Binding a helix and strand surface on a flavin reductase like protein

A surface that mixes greasy and charged side chains poses a chemical problem: a binder has to cover the hydrocarbon while giving each polar group either a partner or access to water. The site on this flavin reductase like domain-containing protein from Pseudonocardiaceae was such a surface, with a serine-rich helix beside strands bearing valine, leucine, isoleucine and charges of both signs.

Target sequence: MDRTGERFRRTASRFPTGVTVLSTVVDGQPHGMTVNAFTSVSVDPLMILVSVNHDSRTYRHISSSAVFAVTMLSAGQEGVARAFADPKRPSGARSFVDIPWRAAPYTGCPILPEGVGYFDCVLDRIHPVGDHAVLIGAVRAFDVLTGRPPLLFLHSEFTEPGRPSPKGKQR

Starting minibinder, 75 residues: DWDKLTDAFVRLIRKAQKKKAKSGDEDSEKAAEYYEKFLKLKDGKEDIEKGLELFKEFAKEVGLDNEEDMKEILK

Modelled complex:
Amino acid sequence: MDRTGERFRRTASRFPTGVTVLSTVVDGQPHGMTVNAFTSVSVDPLMILVSVNHDSRTYRHISSSAVFAVTMLSAGQEGVARAFADPKRPSGARSFVDIPWRAAPYTGCPILPEGVGYFDCVLDRIHPVGDHAVLIGAVRAFDVLTGRPPLLFLHSEFTEPGRPSPKGKQR
Amino acid sequence: DWDKLTDAFVRLIRKAQKKKAKSGDEDSEKAAEYYEKFLKLKDGKEDIEKGLELFKEFAKEVGLDNEEDMKEILK
């Protein structure tokens, strides 16, 4: 990555995001990758988007399955986020070893129940954009999961929201 | 309409993946190729009959073009 690309990434890292696992299922095998380029798009109809590198394994799986899910991670899931960001992670079900997951209600894509919420989607549209693809998801099911604080990504580091300053704080 | 046909196409892809026919990268590449063409037709607001032609062609390619399967998939 040249100096302009480094400056771009450094500048972009000043904007805080949540952290998600983008997942799908192909031939009964679950797949997932960590993505922070997620946003809700529409309430009528219900739509979300994610932006993924078009060379990623999970993108290729989604293009063939036409389905995906997004789990927004909780603050305690930094280890999960790192595991699904690792390009050397094993394929399929082996990448989910020791990571609790269940099938999403409509598509069967893996969702991670210890997260803060999920979206269960049919792939509605693919927009190639430079080295990425923007995937539009038509939402078929969704819900809140835990009430834990969300996992955040800021300055290229994992963090969590601050809390009010309590009186008489205890451990 | 395009929304109903899209959901039918996704059902066809999922059923093809569960079938014990030849599996692996070849079937996944064909599904991706057909669905991408289908989405381009939908996004371009083409005549829906073109989308239906792709749907039927893929169904034949994966051996799901018989009357019983098509009735279930197109419900």

All structures and shifts in binding described here were predicted by computation, and none was measured.

At the start, binder helix 1 paired D7 with target R140 and rested I13 on target S65. Along binder helix 2, A32 lay against target S63 and S64, Y35 against target A66 and L123, and L39 across target L123, D124 and I126. Binder K42 and D43 formed salt bridges with target D124 and R125, respectively. Each mutant was made from the best design so far, and all changes were in the binder.

The first mutant was Q17M+L52K+F55L. Q17, in helix 1, grazed target V25, V26, D27, S64 and S65, while L52 and F55, in helix 3, had no lasting contact. Predicted affinity came out about flat, and the starting design stayed. M17 settled against target V26 and S64, and binder V10 reached target V67 and V122, but the added packing brought no evident benefit.

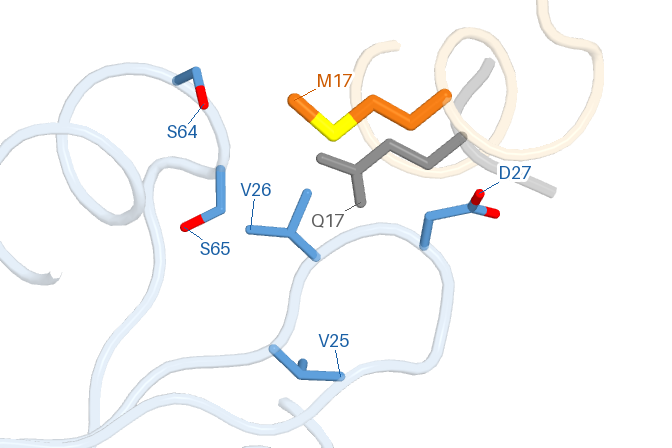
Q17M near target V26, D27, S64 and S65, with the old side chain gray, the new one orange and target residues blue. These views use one predicted model apiece and draw its polar contacts as dashes; the text goes by what most predictions agree on, which may be fewer bonds.

S28E changed a helix 2 serine that only brushed target V26 and S64. I'd call it a predicted winner for binding, and it was kept. The glutamate formed a salt bridge with target R60, hydrogen-bonded to target H61 and lay against target S64, while binder Q17 closed onto target V26. The longer side chain probably reached polar partners that serine could not.

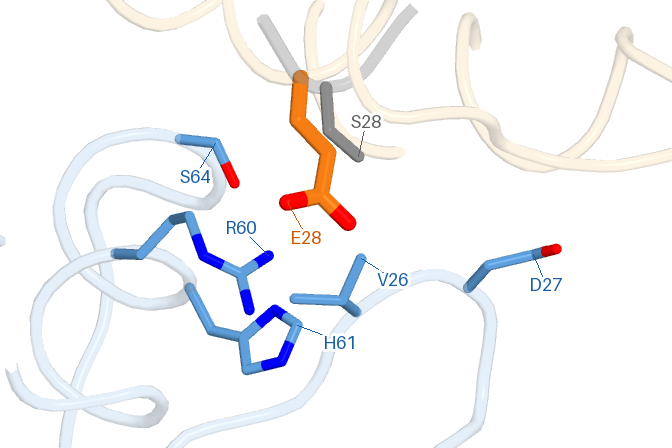
S28E with target V26, R60, H61 and S64.

E28S+K42H replaced that glutamate together with the helix 2 lysine paired with target D124. There was reason to expect weaker binding, and the mutant was dropped. It could not be placed on the target with confidence. Losing both charged partners was a plausible cause, though the share due to K42H was not isolated.

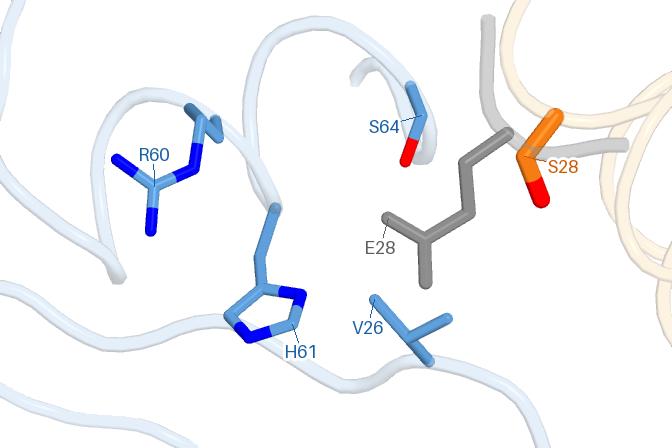
E28S with target V26, R60, H61 and S64.

In K18Y+D25M+E28V, the helix 1 lysine had skimmed target D27, the loop aspartate had paired with target R60, and E28 had engaged target R60, H61 and S64. These changes were expected to lower affinity and were discarded. No reliable bound arrangement emerged. Removing both acids near target R60 may have been costly, but no single change could be blamed.

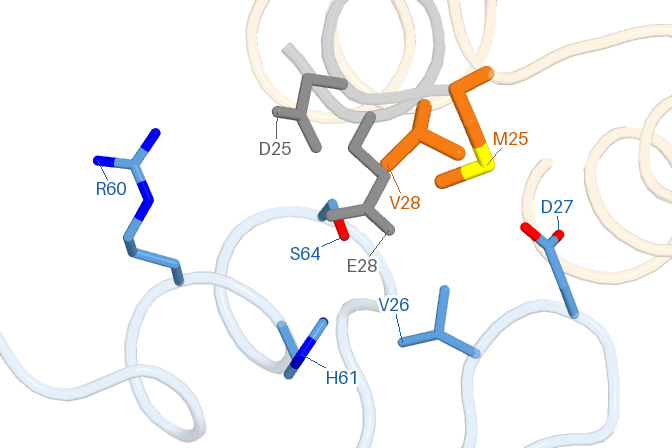
E28V and D25M with target D27, R60, H61 and S64.

R14F+A32R altered a helix 1 arginine that hydrogen-bonded to the backbone of target T107, and the alanine against target S63 and S64. For this mutant, predicted affinity fell far below that of the best design so far, and it was set aside. Its position on the target was uncertain. Arginine may have been too bulky for the alanine's place, and a phenylalanine side chain could not supply the hydrogen bond; either might have mattered.

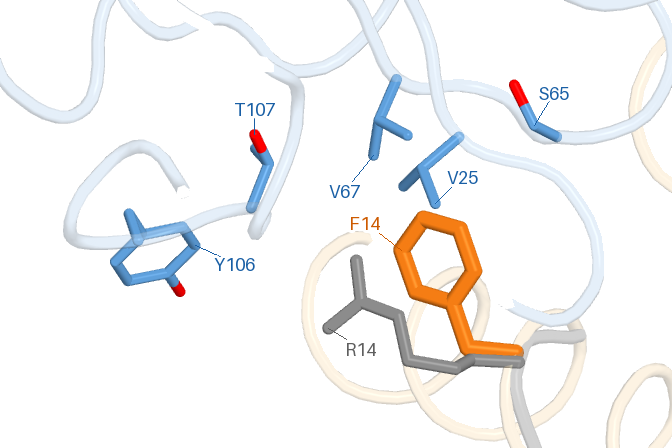
R14F, with the mutant laid onto the earlier design's pose, near target V67, Y106 and T107.

R14K alone exchanged the same partner of target T107 for a shorter cation. Predicted affinity went up, and the lysine was carried forward. Yet K14 made only glancing contact with target T107, and binder E28 lost its salt bridge to target R60. The contacts did not explain the gain.

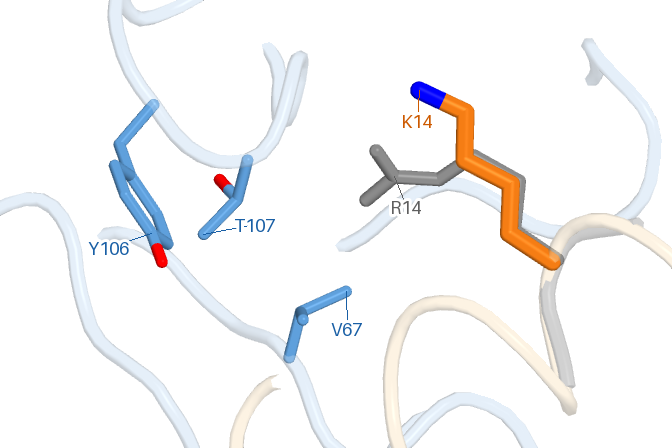
R14K with target V67, Y106 and T107.

K42D reversed the charge of the lysine bridged to target D124. I'd call this one a loser for modelled binding, so K42 stayed. D42 made a backbone hydrogen bond to target R125 but put its negative charge close to target D124. Repulsion in place of attraction probably outweighed the new packing of binder D7 on target Y106 and binder V10 on target V67.

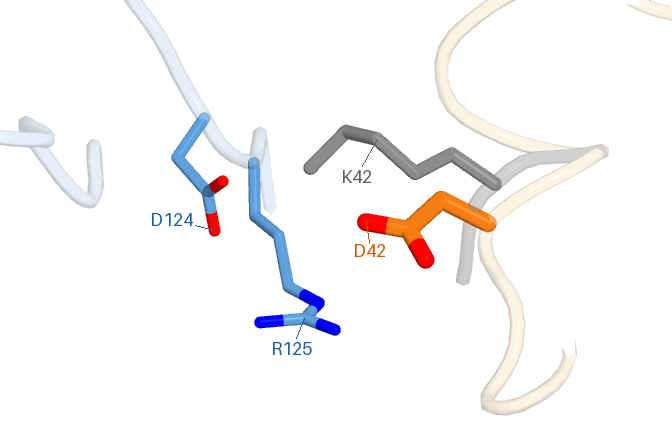
K42D with target D124 and R125.

E26F+F58Y changed a loop residue and a helix 3 residue, neither in regular contact with the target. There was reason to expect stronger binding, and both were kept. Binder F26 lay on target V26, whereas Y58 stayed out of the interface. Binder E28 gained a hydrogen bond to target S64, binder A31 packed against that serine, and binder L39 against target L123. Covering a valine with an aromatic ring was a likely contribution, although the changes were never separated.

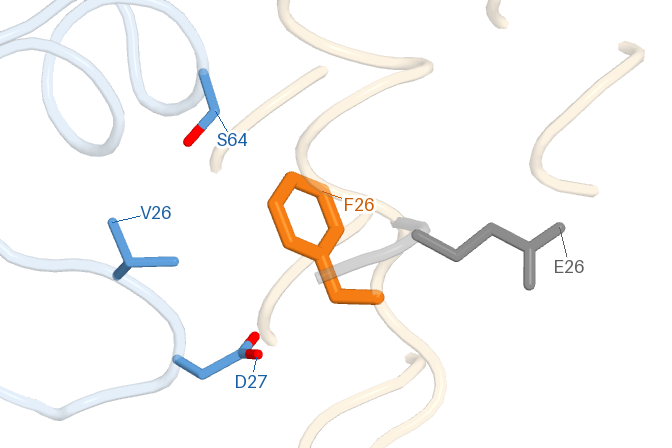
E26F, with the old binder laid onto the new pose, near target V26, D27 and S64.

Next came D25K+D43E+F55I. By then loop residue D25, like F55, had no persistent target contact, while D43 in helix 2 paired with target R125. The combination was expected to raise affinity and became the best design so far. K25 and I55 found no steady partners, and E43 merely brushed target H127. The contacts left the gain unexplained, but suggested that the salt bridge to target R125 was dispensable here.

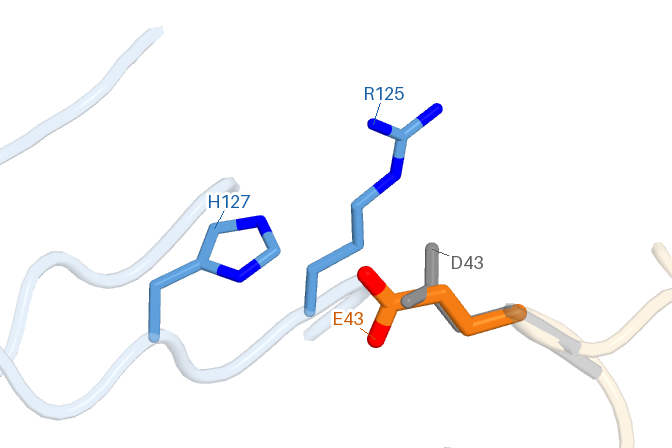
D43E with target R125 and H127.

Y35I replaced the helix 2 tyrosine that covered target A66 and L123 and hydrogen-bonded to the latter's backbone. Predicted affinity stayed roughly level, and the tyrosine was retained. I35 sat against target S64 and A66, and binder K14 against target T107, while helix 2 lost some packing on target S63, D124 and I126. A branched hydrocarbon apparently served about as well as the ring, perhaps because gains offset losses.

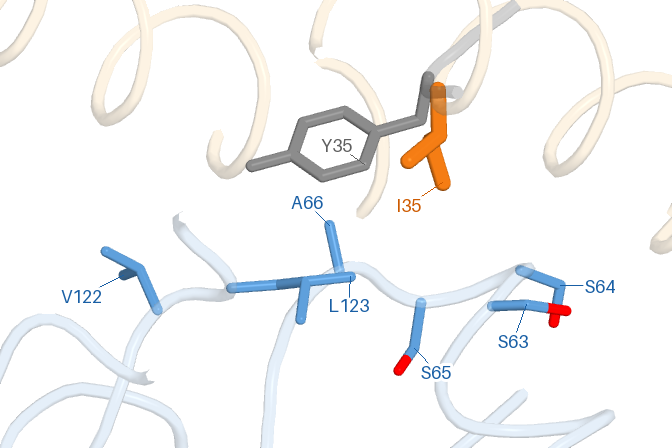
Y35I with target S64, A66 and L123.

T6S removed a methyl group from a helix 1 residue that grazed target V122. The affinity prediction was essentially flat, and the change was not adopted. Serine touched that valine just as lightly, so the methyl probably contributed little.

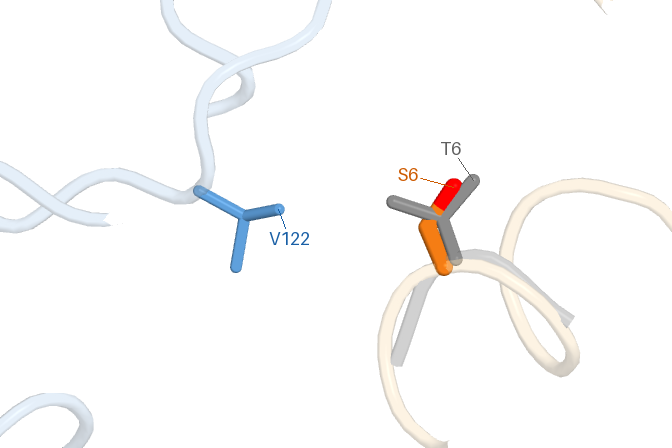
T6S with target V122.

L39M changed the helix 2 leucine spanning target L123, D124, R125 and I126. I'd call it neutral for predicted binding, and leucine stayed. Methionine covered the same stretch, though binder E36 lost its contact with target I126. This strand seemed to accept either hydrophobic side chain, as their similar sizes would suggest.

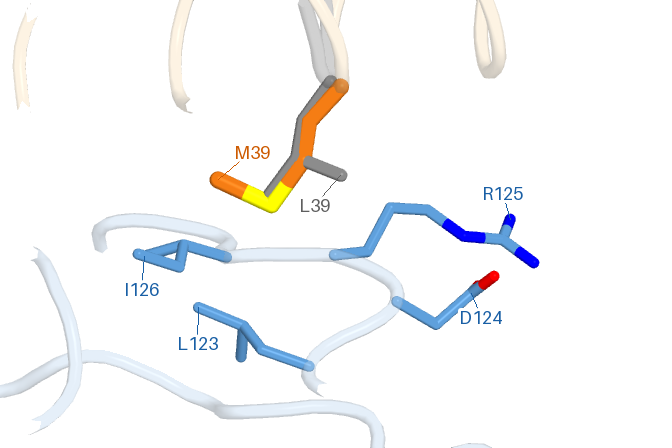
L39M with target L123, D124, R125 and I126.

K14R+E28D preserved both charges. At this stage K14 hydrogen-bonded to the backbone of target T107, and E28 lay against target V26 and S64 with hydrogen bonds to target H61 and S64. There was reason to expect much weaker binding, and the pair was rejected. R14 only skimmed target Y106 and T107, D28 scarcely reached target S64, and binder Q17 lost its hydrogen bond to the backbone of target D27. Aspartate, one methylene shorter, probably could not span the gap, though the arginine may have shared in the cost.

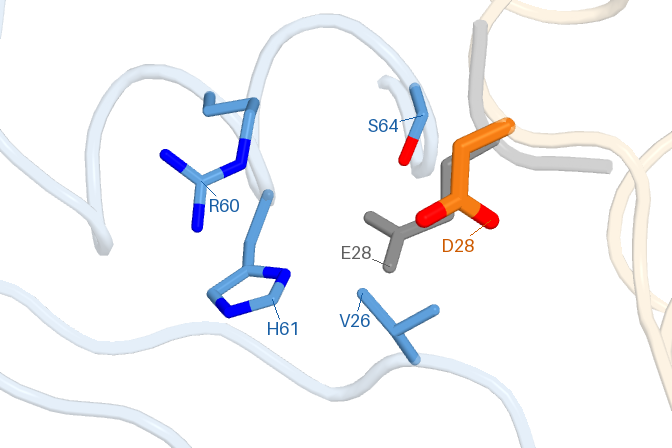
E28D with target V26, R60, H61 and S64.

A32Q+Y35T changed the helix 2 alanine on target S63 and S64 and the tyrosine on target A66 and L123. Together they were expected to lower affinity, and neither was kept. Both new residues hydrogen-bonded to target S63, T35 through that serine's backbone, but the tyrosine's contacts disappeared. Binder E36 also came away from target I126, and binder L39 from target D124 and R125. New polar bonds to the helix apparently did not repay lost packing on the strand.

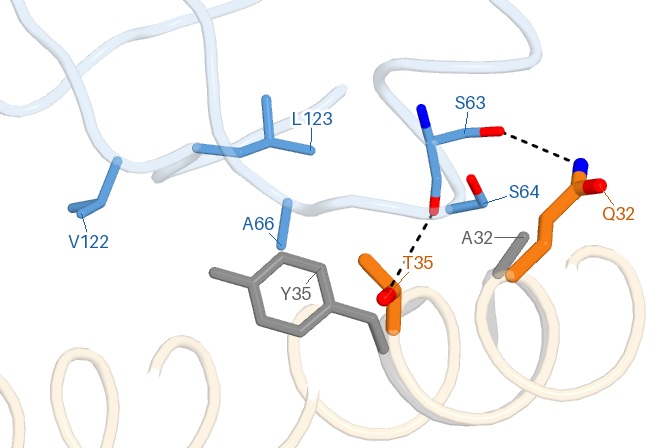
Y35T and A32Q with target S63, S64, A66 and L123.

K14R+A21Q+K75Q changed the lysine bonded to target T107 and two loop residues without lasting contacts. For this mutant, predicted affinity stayed about level, and the best design so far stood. R14 again brushed target Y106 and T107, and neither glutamine engaged the target. This pointed toward E28D as the main cause of the large drop with K14R+E28D, without proving it.

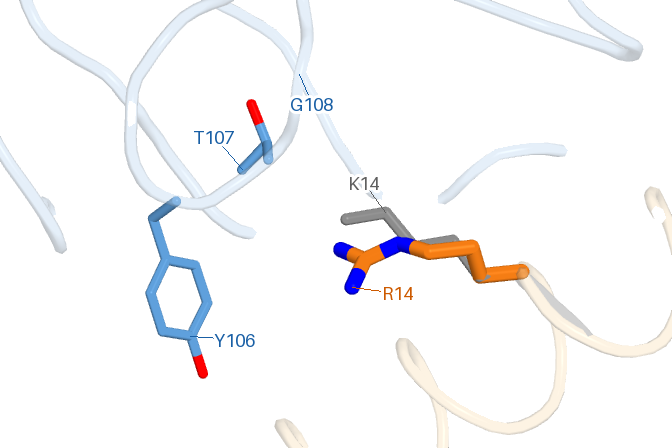
K14R with target Y106, T107 and G108.

The best design overall carried R14K+D25K+E26F+S28E+D43E+F55I+F58Y. It was predicted to bind far better than the start, and its interface was modelled with confidence.

Final sequence: DWDKLTDAFVRLIKKAQKKKAKSGKFDEEKAAEYYEKFLKLKEGKEDIEKGLELIKEYAKEVGLDNEEDMKEILK

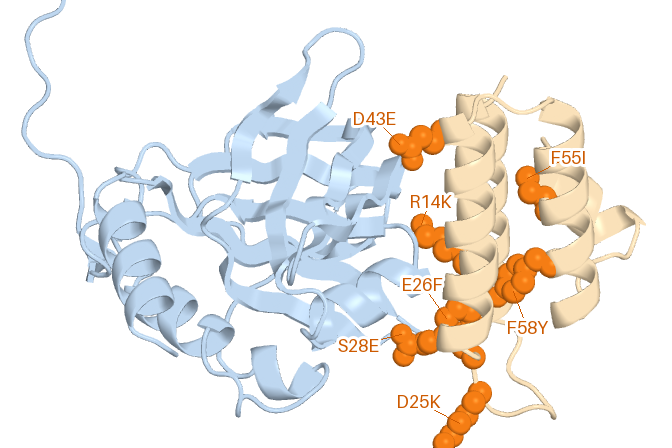
The final complex, with the target pale blue, the binder pale orange and side chains that differ from the start as orange spheres.

The predictions favored an interface centered on binder helix 2. Position 28 did best with glutamate, long enough to reach target H61 and S64, and position 42 with lysine opposite target D124. Sizeable hydrophobic groups suited position 35 (tyrosine or isoleucine) and position 39 (leucine or methionine). Alanine seemed preferable at 32, although larger residues were tried only alongside other changes. Outside that helix, the predictions favored phenylalanine at 26 over target V26, introduced with F58Y, and lysine at 14, though arginine was tolerated in one combination. Binder D7, V10, I13 and Q17 completed the helix 1 face, but none was tested alone.

The predictions argued against an acid at binder position 42 and, less directly, against a short or nonpolar residue at 28, a bulky one at 32, and trading packing on the target's strand for hydrogen bonds to its S63.